The target was a Roadblock/LAMTOR2 domain-containing protein from the TACK group.

Target sequence: MGQEERDFLQKLCDSILNSDKAVRFAGVINNEGKLLIGRYRADIPVPLIKANTEGDTKATSFYSAYQALAINKKFEPDLGQIRFQMTEFDKVTLVSVPLTATNDRFLCISVDAPTYHERVIPKILDIIG

Starting minibinder sequence: MSEEMFEKMADAVEELLESKGYEVIERGRTSVEFDPEVFPFNQLIVKDAKPYSDEVIDDVYNIYKKVLNE

All structures and binding outcomes here were computed, not measured.

The first step changed the binder's arginine 29 to phenylalanine and valine 60 to isoleucine. Arg29 had paired backbones with target Glu88, and Val60 had rested against target Ile71. Against the starting template, the pair was predicted to make a far poorer binder. No reliable pose emerged to explain why, and neither replacement could be singled out.

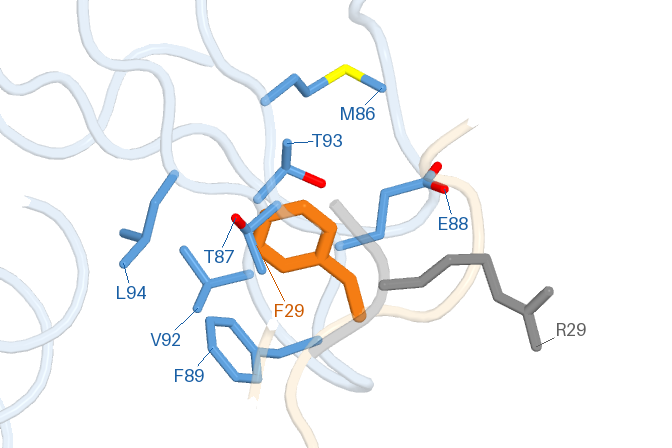
Arginine 29 (gray) to phenylalanine (orange), overlaid on the template's pose, with target residues including Glu88 and Phe89 in blue. These views use one predicted model apiece and draw its polar contacts as dashes; the text follows the consensus of the predictions, so the two can differ.

Next came phenylalanine 41 to leucine, on the binder's second strand, where the ring had touched target Asn72 and Phe75. With leucine in place, the modelled binder fell far short of the template. Its pose was uncertain, but leucine may have given up the ring's packing while offering the polar Asn72 nothing in return.

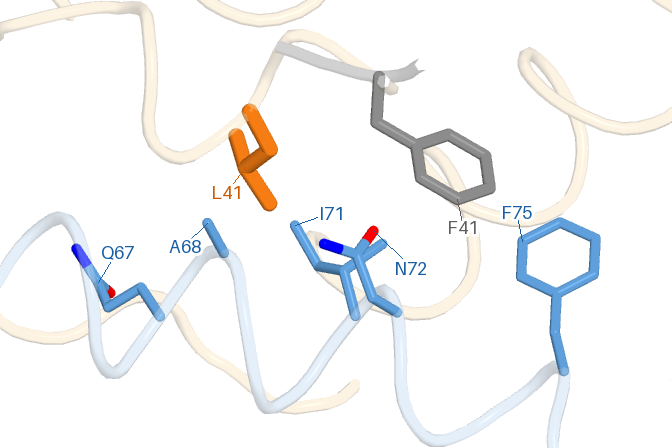
Phenylalanine 41 to leucine, overlaid on the template's pose near target Asn72 and Phe75.

Serine 31 to leucine was paired with tyrosine 64 to phenylalanine. Ser31 had shared a backbone hydrogen bond with target Met86, while Tyr64 had met target Ile71 and Phe75. Checked in silico, this looked like a wash, and the template stayed. Leu31 added packing against Met86, and Phe64 kept both neighbours, suggesting that the tyrosine hydroxyl mattered little.

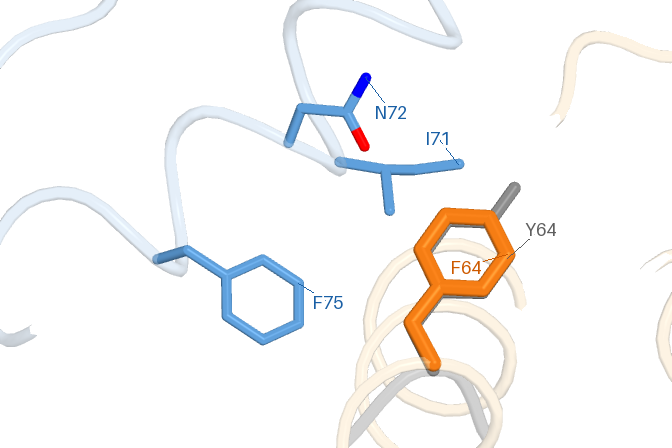
Tyrosine 64 to phenylalanine, beside target Ile71 and Phe75.

Threonine 30 to tyrosine altered a first-strand residue that had touched target Gln85 and hydrogen-bonded to target Thr87. Predicted binding got much worse, and the binder could not be placed with confidence. A bulky ring probably could not reproduce threonine's short polar contact.

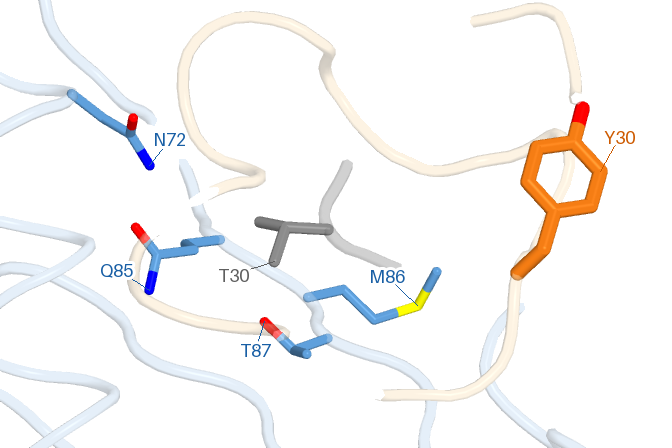
Threonine 30 to tyrosine, overlaid on the template's pose near target Gln85 and Thr87.

The fifth step combined proline 36 to aspartate with phenylalanine 39 to valine. Pro36, in a loop, had made no lasting contact, and Phe39 had leaned on target Leu79. The result was predicted to be a better binder and became the template. Asp36 met Leu79 through packing and a backbone hydrogen bond, while Val39 only grazed it. Binder Phe34 and Asp35 also reached target Gly80. Proline lacks a backbone NH and restricts the chain, so removing it may have let the loop settle, though neither replacement was tested alone.

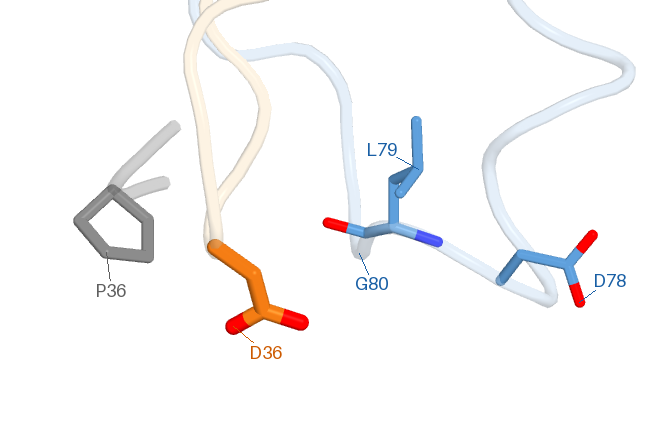
Proline 36 to aspartate, beside target Asp78, Leu79 and Gly80.

Valine 32 to isoleucine enlarged a side chain lying among target Asn72, Ile82 and Gln85. With it in place, the modelled binder badly underperformed the template. Ile32 kept those neighbours, but binder Gln43 and Leu44 lost hydrogen bonds to target Ser61 and Ser64, respectively. An extra carbon in a snug site may have shifted the binder's sheet.

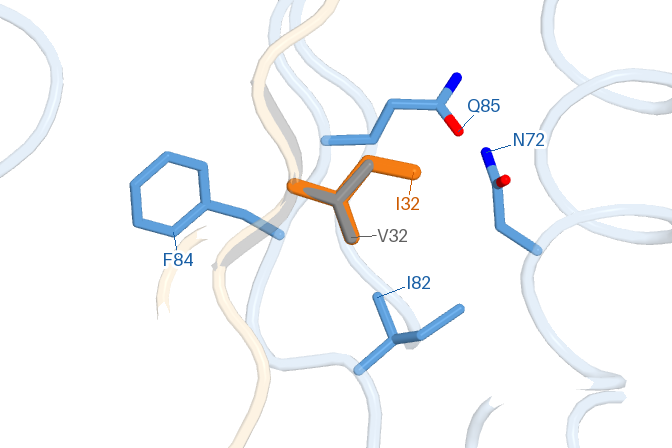
Valine 32 to isoleucine, among target Asn72, Ile82 and Gln85.

Glutamate 26 to leucine followed, at a first-strand position touching target Phe89. In silico it came out about even and was not kept. Leu26 still met Phe89, suggesting that this contact needed no charge, although the binder's loop lost contacts with target Leu79.

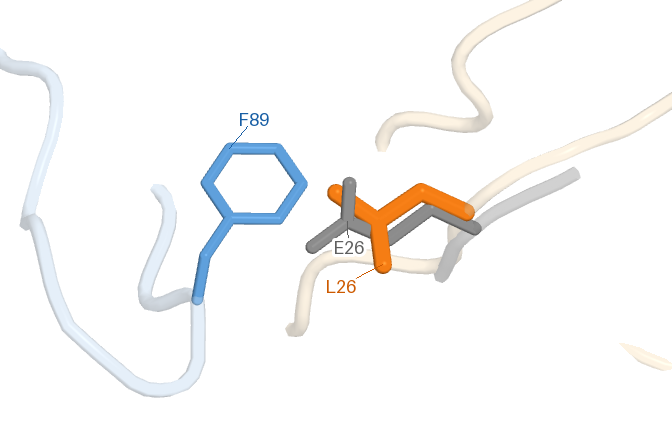
Glutamate 26 to leucine, beside target Phe89.

The eighth step changed isoleucine 45 to tyrosine and tyrosine 61 to methionine. Ile45 had touched target Phe89, and Tyr61 had lain against target Lys74 and Phe75. Computed binding dropped sharply. Met61 kept its partners and Tyr45 added target Ile49, Ser61 and Ser64, but binder Gln43 lost its hydrogen bonds to both serines. The new ring may have crowded Gln43, though Met61 could have shared the blame.

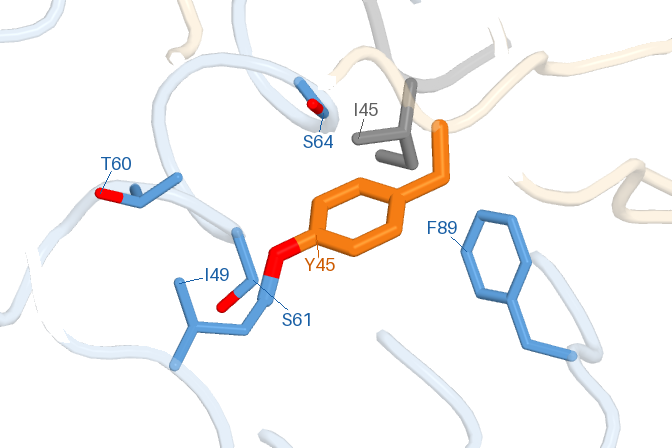
Isoleucine 45 to tyrosine, among target Ile49, Ser61, Ser64 and Phe89.

Three replacements then came together: serine 31 to tyrosine, glutamate 33 to leucine and aspartate 35 to threonine. Ser31 had paired with target Met86, Glu33 had formed a salt bridge with target Arg83, and Asp35 had contacted target Gly80 and Gln81. The trio was predicted to improve on the template and was carried forward. Tyr31 lay against Met86, Leu33 kept packing and backbone bonds with target Arg83 and Phe84, and Thr35 added a backbone bond to target Leu79. Extra nonpolar coverage along the paired strands plausibly outweighed the lost salt bridge, but the credit belonged to the group.

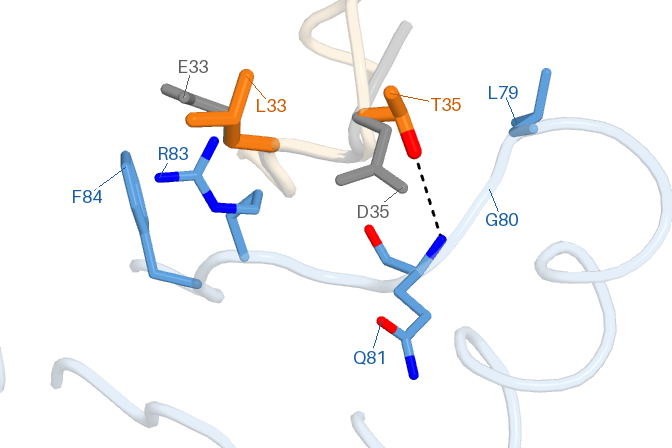
Glutamate 33 to leucine and aspartate 35 to threonine, near target Leu79, Gln81, Arg83 and Phe84.

Arginine 29 to histidine was tried with phenylalanine 34 to tryptophan. Arg29 had bonded to the backbone of target Glu88, and Phe34 had nestled among target Phe75, Leu79 and Ile82. With both in place, the binder appeared far weaker than the template in the prediction. His29 kept its bond and Trp34 touched more residues, including target Asn72, but binder Val32 lost Asn72 and binder Thr35 lost its Leu79 bond. The larger ring may have displaced its neighbours, though its effect was not isolated.

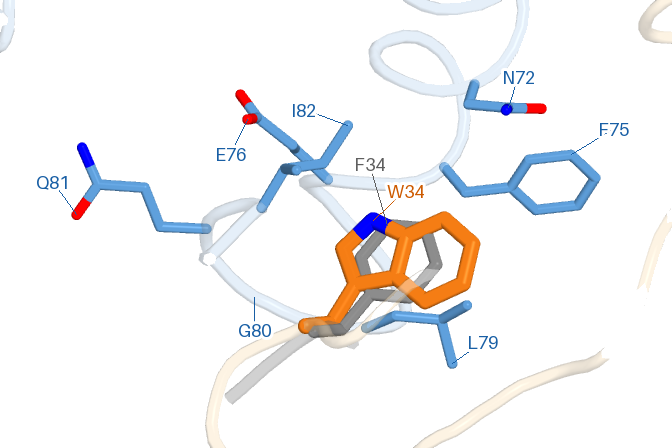
Phenylalanine 34 to tryptophan, among target Asn72, Phe75, Leu79 and Ile82.

The next step changed tyrosine 31 to serine, phenylalanine 34 to threonine and tyrosine 52 to phenylalanine. On the target, Tyr31 had covered Met86, Phe34 had met Phe75, Leu79 and Ile82, and Tyr52 had touched Gln67 and Ile71. In silico, this looked like a major downgrade. Phe52 preserved its contacts, but Ser31 kept only the backbone bond and Thr34 reached only Leu79. Lost hydrophobic packing at either position was a likely cause.

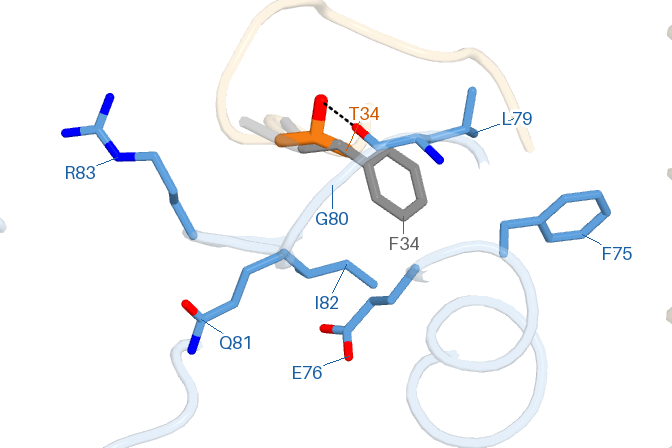
Phenylalanine 34 to threonine, near target Phe75, Leu79 and Ile82.

Phenylalanine 41 to threonine revisited the ring that had faced target Asn72 and Phe75. Predicted binding got better, and this variant became the template. Thr41 gave up Phe75 but hydrogen-bonded to Asn72, and the backbone of binder Lys50 gained a bond to target Gln67. A hydroxyl suited to asparagine's amide could explain the contrast with leucine, although that replacement was made on an earlier template.

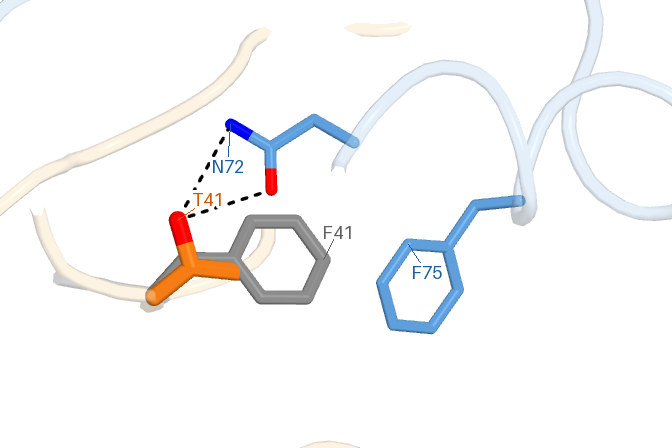
Phenylalanine 41 to threonine, beside target Asn72 and Phe75.

Leucine 33 to histidine came with glutamine 43 to asparagine. Leu33 had lain along target Arg83 and Phe84, while Gln43 had hydrogen-bonded to target Ser61, Ser64 and Thr87. The pair was predicted to leave binding about unchanged and was set aside. His33 kept the backbone pairing, and the shorter Asn43 bonded only to Ser64. The contacts did not explain why those losses cost so little.

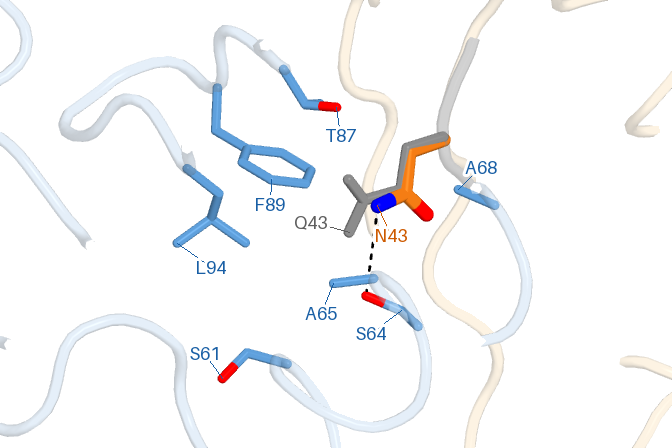
Glutamine 43 to asparagine, near target Ser61, Ser64 and Thr87.

Glutamate 26 to methionine returned to the contact with target Phe89. With methionine in place, the modelled binder roughly matched the template, which was retained. Met26 also reached target Ile49, but extra nonpolar contact here seemed to be worth little.

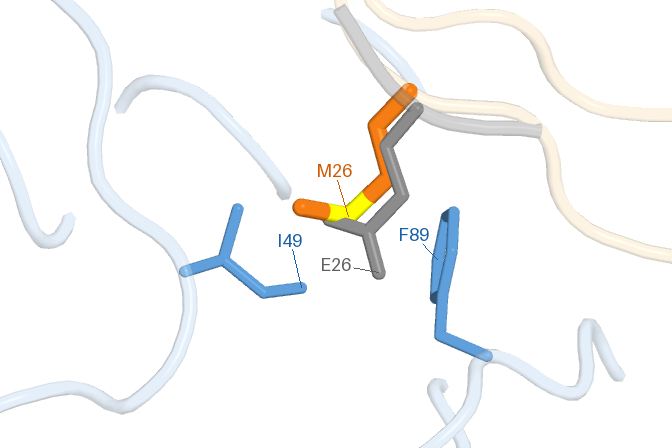
Glutamate 26 to methionine, beside target Ile49 and Phe89.

Another step combined glutamine 43 to methionine, isoleucine 45 to valine and tyrosine 64 to histidine. Gln43 and Ile45 had both contacted target Ser61, Ser64 and Phe89, and Tyr64 had spanned target Ile71 and Phe75. The calculation pointed to a downgrade. Met43 filled much the same space without glutamine's hydrogen bonds, Val45 lost Ser61, and His64 lost Ile71. Binder Thr41 also parted from target Asn72. Any of these losses could have contributed.

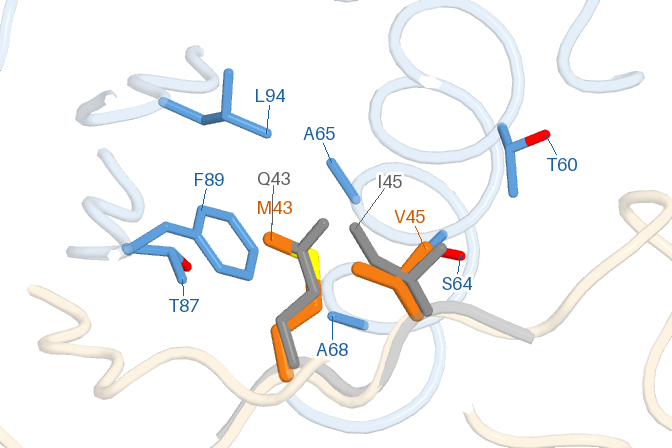
Glutamine 43 to methionine and isoleucine 45 to valine, near target Ser64, Thr87 and Phe89.

Leucine 33 to isoleucine was joined by isoleucine 45 to threonine. Leu33 had touched target Arg83 and Phe84, and Ile45 had met target Ser61, Ser64 and Phe89. Predicted binding stayed about where it was, so neither was kept. Ile33 preserved the backbone pairing, while Thr45 gained a hydrogen bond to Ser64 that perhaps offset its reduced packing.

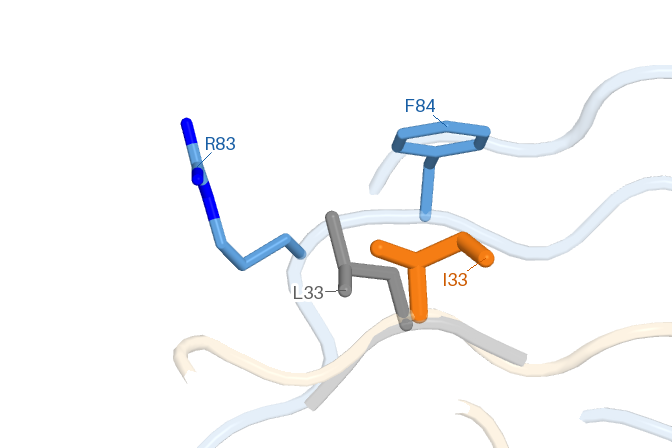
Leucine 33 to isoleucine, beside target Arg83 and Phe84.

Valine 46 to methionine lengthened a second-strand residue that had only brushed target Thr60 and Gln67. Against the template, it was predicted to make little difference and was not adopted. Met46 merely skimmed Gln67, probably lying too far from the target to matter.

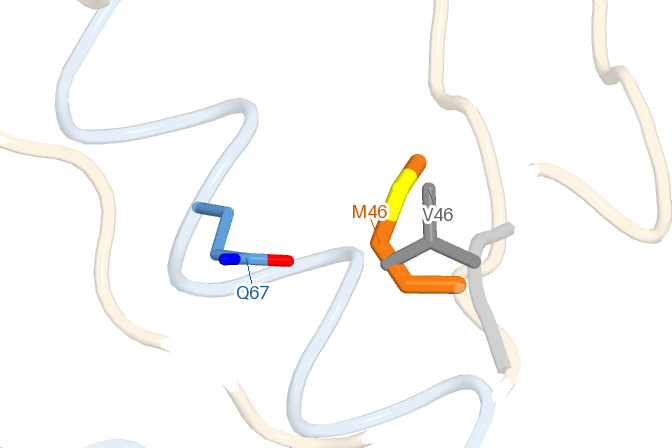
Valine 46 to methionine, near target Gln67.

The best design overall came from the twelfth step and was predicted to bind far better than the start. It carried Tyr31, Leu33, Thr35, Asp36, Val39 and Thr41.

Final sequence: MSEEMFEKMADAVEELLESKGYEVIERGRTYVLFTDEVVPTNQLIVKDAKPYSDEVIDDVYNIYKKVLNE

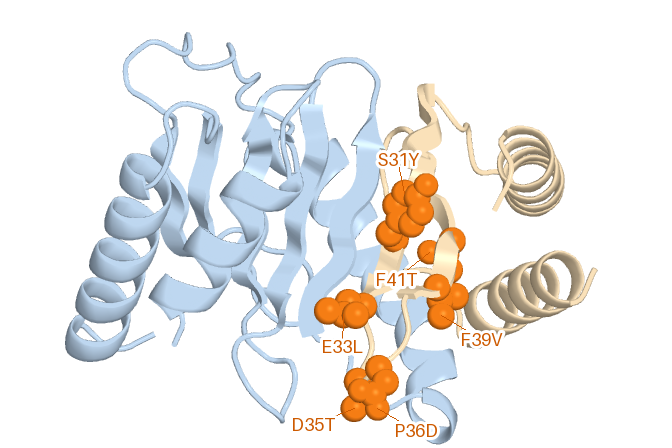
The final complex, with the target pale blue, the binder pale orange and side chains that differ from the start as orange spheres.

The predictions favored a binder whose first strand paired backbones with the target between Arg83 and Glu88, followed by a loop hugging target Leu79. Along that stretch of the binder they favored compact Thr30 and Val32, phenylalanine at 34 and, as a group, Tyr31, Leu33 and Thr35. On the second strand, they preferred a small hydroxyl at 41 facing target Asn72, and probably an amide at 43. The binder's second helix covered target Ile71 and Phe75 with aliphatic and aromatic side chains, while binder positions 26 and 46 tolerated change without benefit. The main things to avoid were extra bulk at binder positions 30 and 32, leucine at 41 and, less certainly because they came with other replacements, aromatic rings at 29 or 45 and a larger or much smaller residue at 34.